The binder covers a largely helical surface of a leucine-rich repeat domain-containing protein from Aspergillus. Exposed nonpolar side chains make up much of this patch, with polar and charged groups among them.

The target sequence, which may be one domain of the protein, is: MGAFDPIGMTKWIKMCPKLEHFHVVLDYSPDLHRGHFDTKAFRLSLLQVKETLKSLRLGFMRTASDKFEFQSAAMVQYDLYDLLGSLKEFSVLQQLSIPHASFTRLKINNSGSFAGVLPRSLEVLEITGVVVGCSTYIVSDLEDLVRYRNHFVPQLRRIVLKIGPMVAQILCAAILRFACEGAGVMFDIQGPDF

The starting design, an 84-residue minibinder, is: SALEKKVEEKKESFPADLKEFKEKLKKAKSNKEQDDIYFDVILNDLEEIKEVTDNEREILEAQEELAHKQLPALYKAYFEFLKQ

Structure prediction before any mutation:
Amino acid sequence: MGAFDPIGMTKWIKMCPKLEHFHVVLDYSPDLHRGHFDTKAFRLSLLQVKETLKSLRLGFMRTASDKFEFQSAAMVQYDLYDLLGSLKEFSVLQQLSIPHASFTRLKINNSGSFAGVLPRSLEVLEITGVVVGCSTYIVSDLEDLVRYRNHFVPQLRRIVLKIGPMVAQILCAAILRFACEGAGVMFDIQGPDF
Amino acid sequence: SALEKKVEEKKESFPADLKEFKEKLKKAKSNKEQDDIYFDVILNDLEEIKEVTDNEREILEAQEELAHKQLPALYKAYFEFLKQ
């Protein structure tokens, strides 16, 4: 799907009532005249398939690869926490790929916990969109998730972190690798999807 | 400790460092130079922390303490500049 249209997406999802795998790339462009992204409508559309959705991949369309690690305009202009809300209603969701930005505000605003919004069925978590300025937050967020794995996400077996070359220079990945190994969670670092 | 002293020094100097950061952004001639200026702020803080400790847990905790205080202002200044 290209640029986000919540009315069109709602109709689309109604045509697929047993949708199991959903991959959406949000078109982020300052030149669009769409106004604000309607996160509530997007979430309501996803809730239509909460009992069948096994895999969700949310991404952002990029304008240039070099700028990804330094930009979080989608974070600034969109509150991705409102977009996803709590994923606990997605009772069979096993694979989740999201930008880190969707959860950074929980720490800054002290409004909730990263682990507390994930579904208990989650097996694989992939984090994308890690920017230079938030690289320390991702380490803390994922370490906390792994520390409380048995309580919040007992099925979690794999964490994938997709980062660019600048983040790779400053990330304290050894801390995450140690924590994951201690909990029996596979930890993979990969390059970005583009 | 030397680490605690370093962190407090960075916190105390941040208002001036932010002003310098904004001035460097005004002088930048390309998007790449702007990105390098932003990255250098983060990298320089990391390098100063590593001068006083090799312990990865201490490094992470120091980076988090500085990021919690400083990062919202740095992001705001950087993204406001990019909109120009």
């Amino acid at each position: 799907m290209g640029a986000f249209d919540p009315i069109g997406m709602t109709k689309w999802i109604k045509m697929c009532p047993k949708l199991e795998h959903f991959h959406v790339v949000l078109d982020y462009s300052p030149d669009l005249h769409r106004g604000h992204f309607d996160t509530k409508a997007f979430r309501l559309s996803l809730l239509q398939v909460k009992e069948t959705l096994k895999s969700l991949r949310l991404g952002f369309m990029r304008t240039a690869s070099d700028k990804f690690e330094f930009q979080s305009a989608a974070m600034v202009q969109y509150d991705l926490y409102d977009l996803l809300g709590s994923l606990k209603e997605f009772s069979v969701l096993q694979q989740l790929s999201i930008p880190h930005a969707s959860f950074t505000r929980l720490k800054i605003n002290n409004s909730g916990s990263f682990a507390g919004v994930l579904p208990r069925s989650l097996e694989v978590l992939e984090i994308t969109g890690v920017v230079v300025g938030c690289s320390t937050y991702i380490v803390s967020d994922l370490e906390d998730l792994v520390r409380y794995r048995n309580h919040f996400v007992p099925q979690l077996r794999r964490i994938v972190l997709k980062i660019g070359p600048m983040v790779a220079q400053i990330l304290c990945a050894a801390i995450l690798r140690f924590a994951c190994e201690g909990a029996g969670v596979m930890f993979d670092i990969q390059g970005p999807d583009f | 400790s030397a680490l605690e002293k370093k962190v407090e020094e960075k916190k105390e100097s941040f208002p001036a460092d932010l002003k310098e950061f904004k001035e460097k952004l005004k002088k930048a001639k390309s998007n790449k130079e702007q990105d390098d200026i932003y990255f250098d702020v983060i990298l320089n803080d990391l390098e100063e922390i590593k001068e006083v400790t090799d312990n990865e847990r201490e490094i992470l905790e120091a980076q988090e303490e500085l990021a919690h205080k400083q990062l919202p202002a740095l992001y705001k200044a950087y993204f406001e500049f990019l909109k120009q």

None of these binders has been made or assayed, so every structure and effect on binding is a prediction.

The binder's second helix lies against target Phe70, Val132, Met166, Gln169 and Ile170. Its third helix crosses the target stretch from Gly133 to Glu143 and reaches Cys172 and Ile175. All replacements are in the binder, and each candidate is built on and compared with the incumbent, the best design up to that point.

The first candidate carries Glu56Pro, near the start of the third helix, where the glutamate rests against target Ile175. Predicted binding is essentially unchanged, and the starting design remains the incumbent. The proline touches target Ala174 as well as Ile175, but the added contact brings no evident advantage.

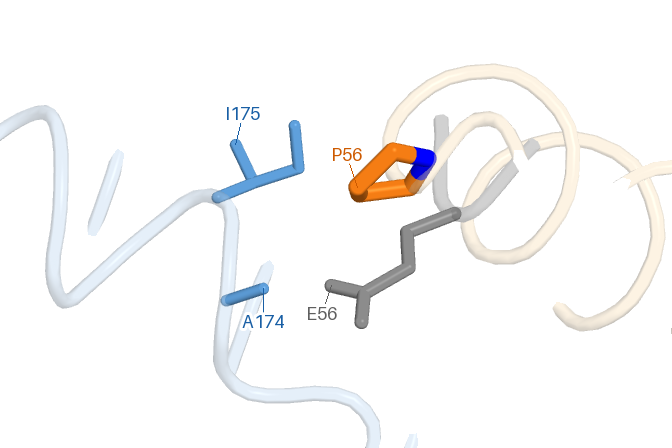
Glu56Pro beside target Ala174 and Ile175, with the old side chain in gray, the new one in orange and target residues in blue. The close-ups each come from a single predicted structure, whose polar contacts are dashed; the text counts only contacts that most of the models share.

Leu60Phe alters a third-helix residue that sits among target Thr136, Val139, Cys172 and Ile175. The modelled interaction gets much stronger, and this candidate becomes the incumbent. Phenylalanine meets the same four residues, so the likely explanation is that its broad ring fills this mostly nonpolar site more completely than leucine does. Nearby, binder Arg57 gains a contact with target Ile175.

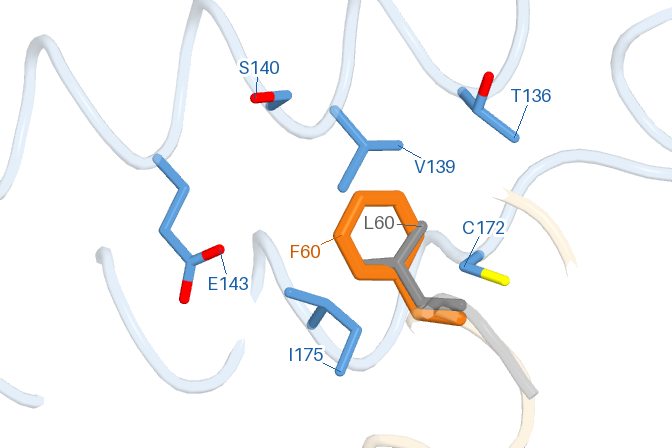
Leu60Phe among target Thr136, Val139, Ser140, Glu143, Cys172 and Ile175.

Asn31Pro falls at the start of the second helix, where the asparagine only grazes target Lys67. By the model, this candidate is far less likely to bind, and it is set aside. It cannot be placed on the target with confidence, so there are no new contacts to interpret, and the asparagine's faint contact does not explain so large a loss.

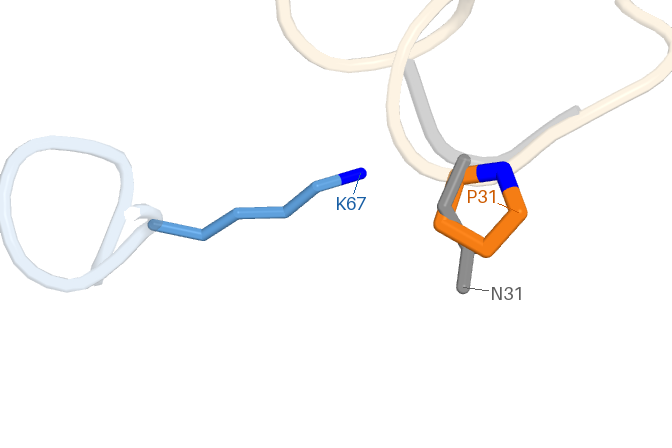
Asn31Pro near target Lys67, with the variant laid onto the incumbent's pose.

Glu56Pro is tried again, now alongside Phe60, in a design where the glutamate lies against target Ala174. The calculation favors it, and Pro56 is carried forward. Proline keeps the same partner, so contacts alone do not account for the gain. Its ring restricts the backbone in a way that often suits the first turn of a helix, and it may steady the segment bearing Phe60. Its earlier neutral result suggests that the benefit depends on the surrounding sequence.

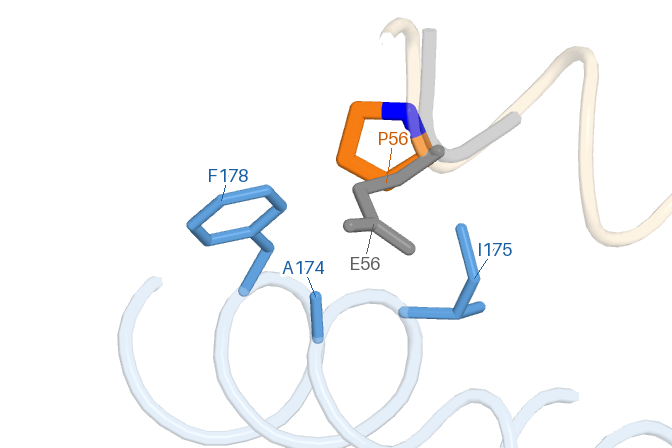
Glu56Pro with target Ala174, Ile175 and Phe178.

The next candidate puts Asn31Pro into the incumbent containing Pro56 and Phe60, where the asparagine again just brushes target Lys67. This time predicted binding holds level, and the incumbent stays. Proline makes the same marginal contact. The earlier large loss therefore does not seem to reflect a fixed need for asparagine, although proline helps in neither setting.

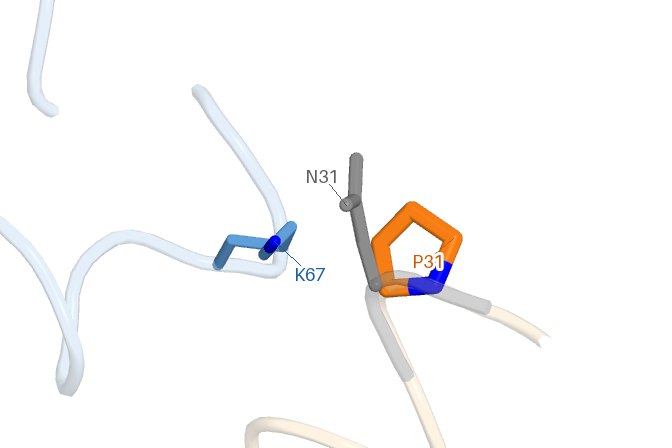
Asn31Pro next to target Lys67.

Ile42Trp/Glu64Lys changes both interface helices. Ile42, in the second, touches target Val132 and Ile170, while Glu64, in the third, lies against target Thr136 and hydrogen-bonds to Ser140. The pair is predicted to boost binding, and both replacements enter the incumbent. Tryptophan keeps the isoleucine's partners and adds target Gly133, while lysine retains Thr136 but loses the hydrogen bond.

The binder also shifts, bringing its Leu71 against target Tyr137, drawing its Asp35 and Phe39 away from target Phe70, and loosening its Gln63 from target Thr136. A flat indole ring plausibly suits the surface left open by a glycine, but neither replacement is tried alone, so the credit cannot be assigned to either.

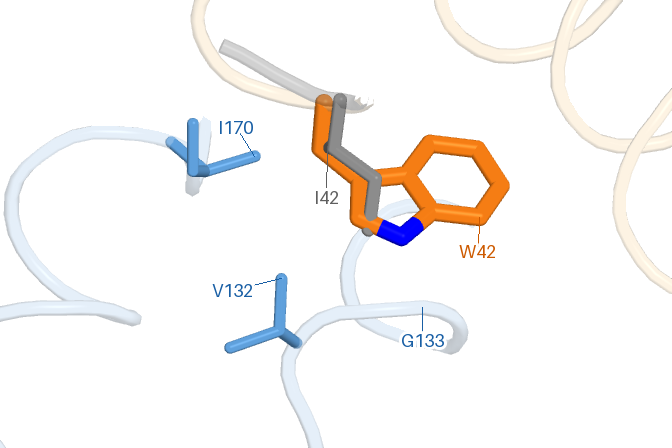
Ile42Trp with target Val132, Gly133 and Ile170.

In Asp36Met/Phe60Trp, the second-helix aspartate scarcely reaches target Met166, whereas the phenylalanine is now surrounded by target Thr136, Val139, Ser140, Cys172 and Ile175. The modelled interaction gets weaker, and neither replacement is kept. Methionine settles against Met166, but the binder moves, and both Trp60 and Lys64 are out of contact with target Thr136. Tryptophan may be too bulky for the site, though its effect cannot be separated from that of the methionine.

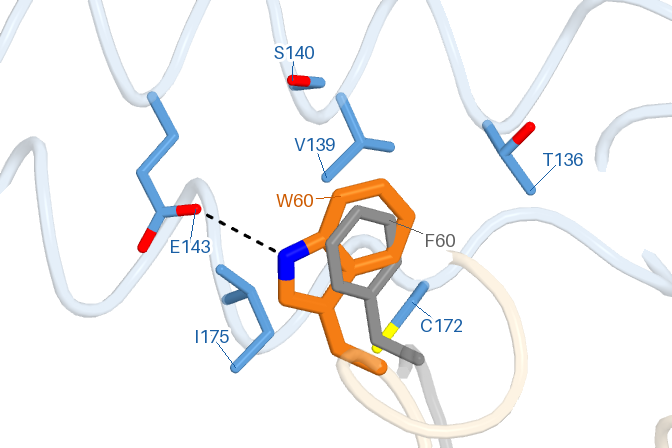
Phe60Trp among target Thr136, Val139, Ser140, Glu143, Cys172 and Ile175.

Phe60Leu puts the starting residue back in place of the ring that contacts those same five target residues. The calculation strongly disfavors it, so Phe60 stays. Leucine still reaches target Thr136, Val139 and Ile175 but gives up Ser140 and Cys172, and a new contact between binder Ile59 and Cys172 apparently cannot compensate. The exchange has now been made in both directions, and both results suggest that leucine underfills the site.

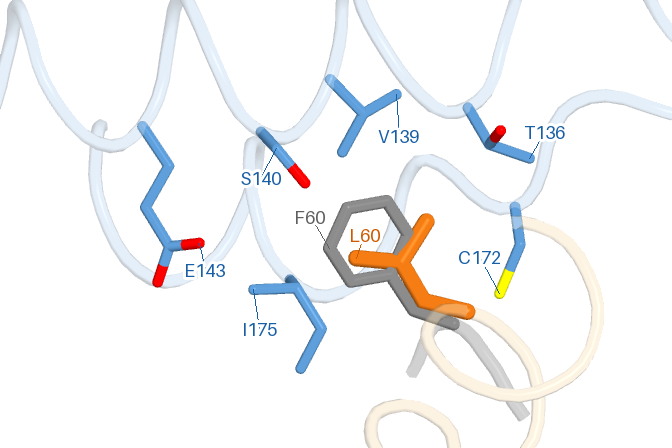
Phe60Leu with target Thr136, Val139, Ser140, Glu143, Cys172 and Ile175.

Lys32Arg exchanges one positive side chain for another early in the second helix, where the lysine has no consistent partner on the target. The model finds this candidate about as likely to bind as the incumbent, which is retained. Arginine just skims target Met166, probably too lightly to matter.

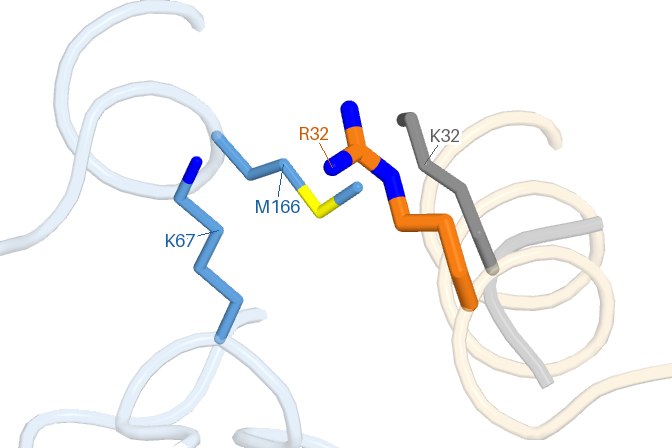
Lys32Arg near target Lys67 and Met166.

Asn31His replaces an asparagine that, in the present incumbent, rests against target Lys67. The calculation has no real preference, and asparagine is kept. Histidine contacts target Gln71 instead, and binder Tyr38 and Tyr78 both pick up target Phe70. This edge of the interface seems able to trade one set of contacts for another with little consequence.

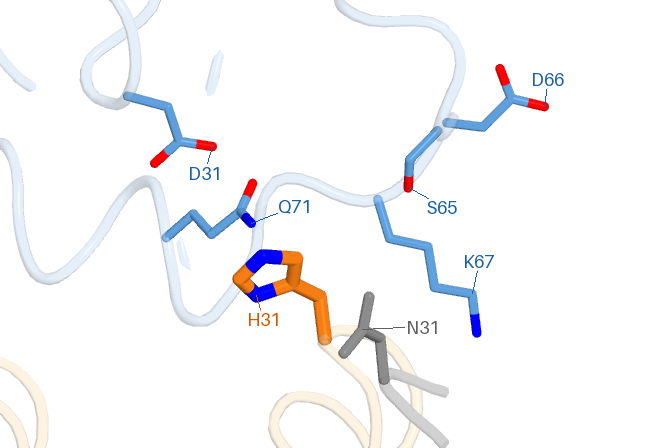
Asn31His with target Asp31, Ser65, Asp66, Lys67 and Gln71.

His68Gln lies farther along the third helix, where the histidine makes only glancing contact with target Tyr137. The modelled interaction is about as strong as before, and the incumbent stands. Glutamine is just as loosely engaged with the tyrosine, which suggests that neither polar side chain contributes much here.

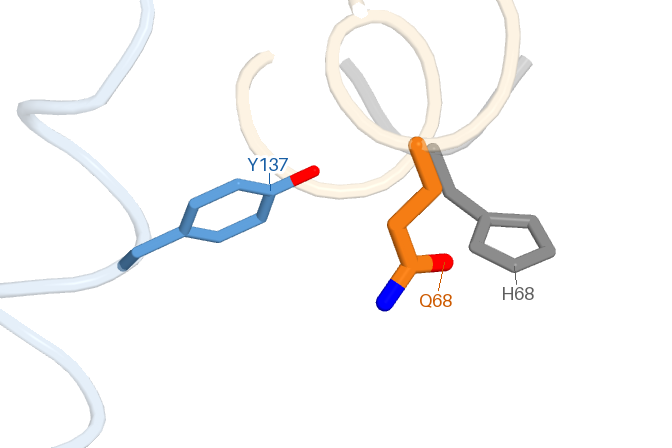
His68Gln beside target Tyr137.

Phe39Gly removes a second-helix side chain that lies across target Val132, Met166, Gln169 and Ile170. Predicted binding hardly changes, and the incumbent keeps its phenylalanine. Glycine has only slight contact with Val132, Met166 and Ile170, while binder Tyr38 gains target Val132 and binder Asp35 regains target Phe70. These neighbors may make up for the missing ring. Even so, the tolerance is surprising, since glycine both sacrifices nonpolar surface and tends to destabilize helices.

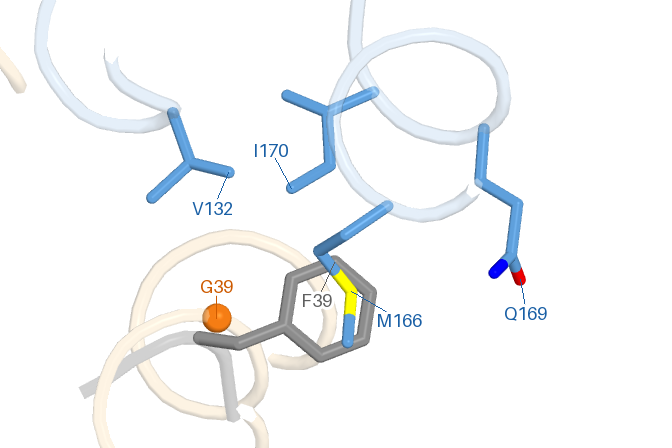
Phe39Gly facing target Val132, Met166, Gln169 and Ile170.

Arg57Lys changes a third-helix residue that forms a salt bridge with target Glu143 and leans on Ile175. The replacement is predicted to diminish binding sharply and is not adopted. Lysine preserves the Ile175 contact, but the salt bridge disappears even though the charge is the same. Arginine's longer reach and its guanidinium group, which can offer a carboxylate two hydrogen bonds, probably suit the geometry better.

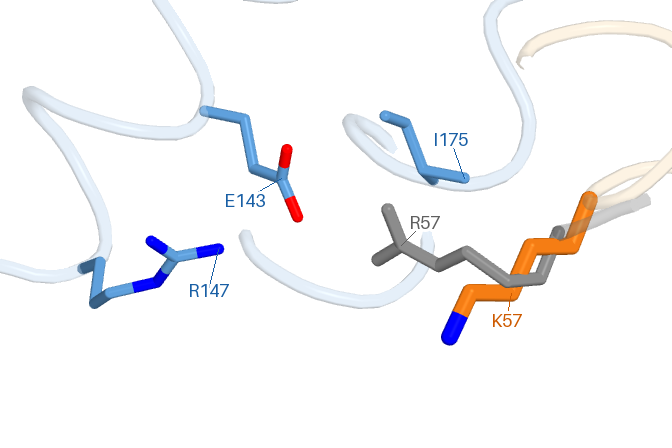
Arg57Lys with target Glu143, Arg147 and Ile175.

Arg57Glu reverses the charge of the same arginine, the partner of target Glu143 and Ile175. This candidate is much less likely to bind, by the model, and Arg57 remains. Glutamate also touches Ile175, but it cannot form the salt bridge and may repel Glu143. Since lysine also fares badly without reversing the charge, loss of the bridge is the simplest explanation for both results.

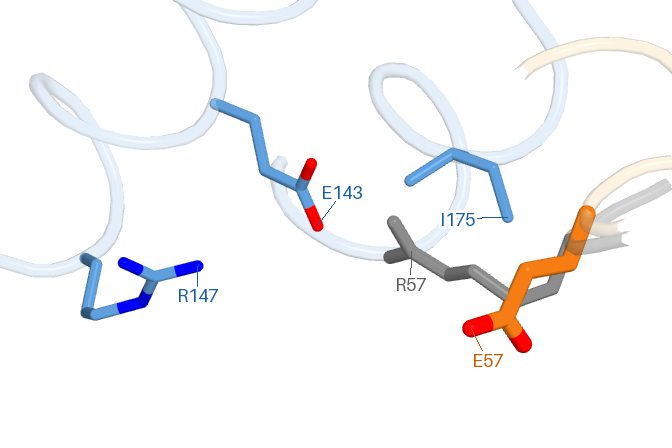
Arg57Glu with target Glu143, Arg147 and Ile175.

Phe60Ala/Lys64Ser shortens two third-helix side chains. Both touch target Thr136, and the phenylalanine also meets Val139, Ser140, Cys172 and Ile175. The pair is heavily disfavored by the calculation, leaving the incumbent in place. No reliable bound arrangement emerges from which to read contacts. Losing the ring is a plausible cause, given the leucine results, but the serine may also contribute.

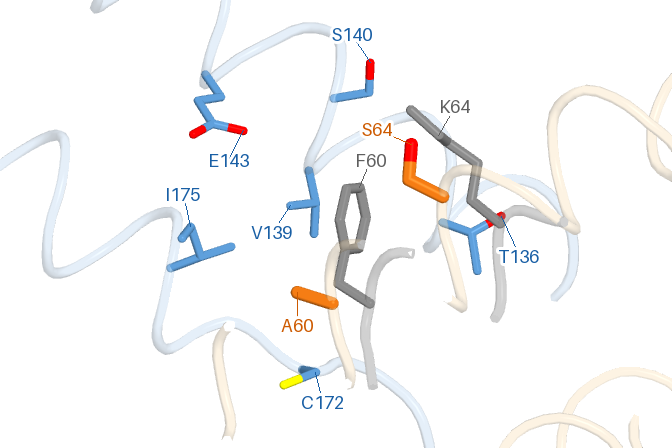
Phe60Ala/Lys64Ser with target Thr136, Val139, Ser140, Glu143, Cys172 and Ile175.

The best design overall carries Ile42Trp/Glu56Pro/Leu60Phe/Glu64Lys. Its interface is predicted with confidence, and by the model it is far more likely to bind than the starting design.

Its sequence is: SALEKKVEEKKESFPADLKEFKEKLKKAKSNKEQDDIYFDVWLNDLEEIKEVTDNPREIFEAQKELAHKQLPALYKAYFEFLKQ

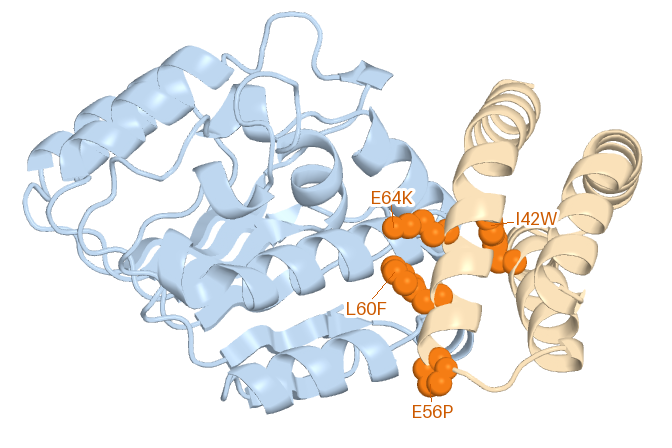
The whole final complex, with the target in pale blue, the binder in pale orange and the side chains that differ from the start as orange spheres.

Against this target, the predictions most clearly favor two features of the binder's third helix: a phenylalanine at position 60, filling the site formed by target Thr136, Val139, Ser140, Cys172 and Ile175, and an arginine at 57, bridging to target Glu143. With Phe60 present, they also favor proline at 56, beside target Ala174. Tryptophan at 42, over target Val132, Gly133 and Ile170, is favored jointly with lysine at 64, next to target Thr136.

Around this core, binder Leu46 covers target Ile170 and binder Leu71 covers target Gly133 and Tyr137, while binder Asp35 and Gln63 hydrogen-bond to the target backbone at Glu69 and Ile170, respectively. These positions are never varied, so their importance is unknown. Binder positions 32, 39 and 68 each tolerate the one replacement tried, and position 31 tolerates histidine, though proline there is neutral in one setting and strongly disfavored in another.

The predictions argue against lysine or glutamate at 57 and against leucine at 60. Alanine and tryptophan at 60 also look unpromising, although each is seen only with a second replacement. What the calculations favor keeping above all is a well-fitted phenyl ring in the target's nonpolar site, with an arginine one helical turn away that can reach target Glu143.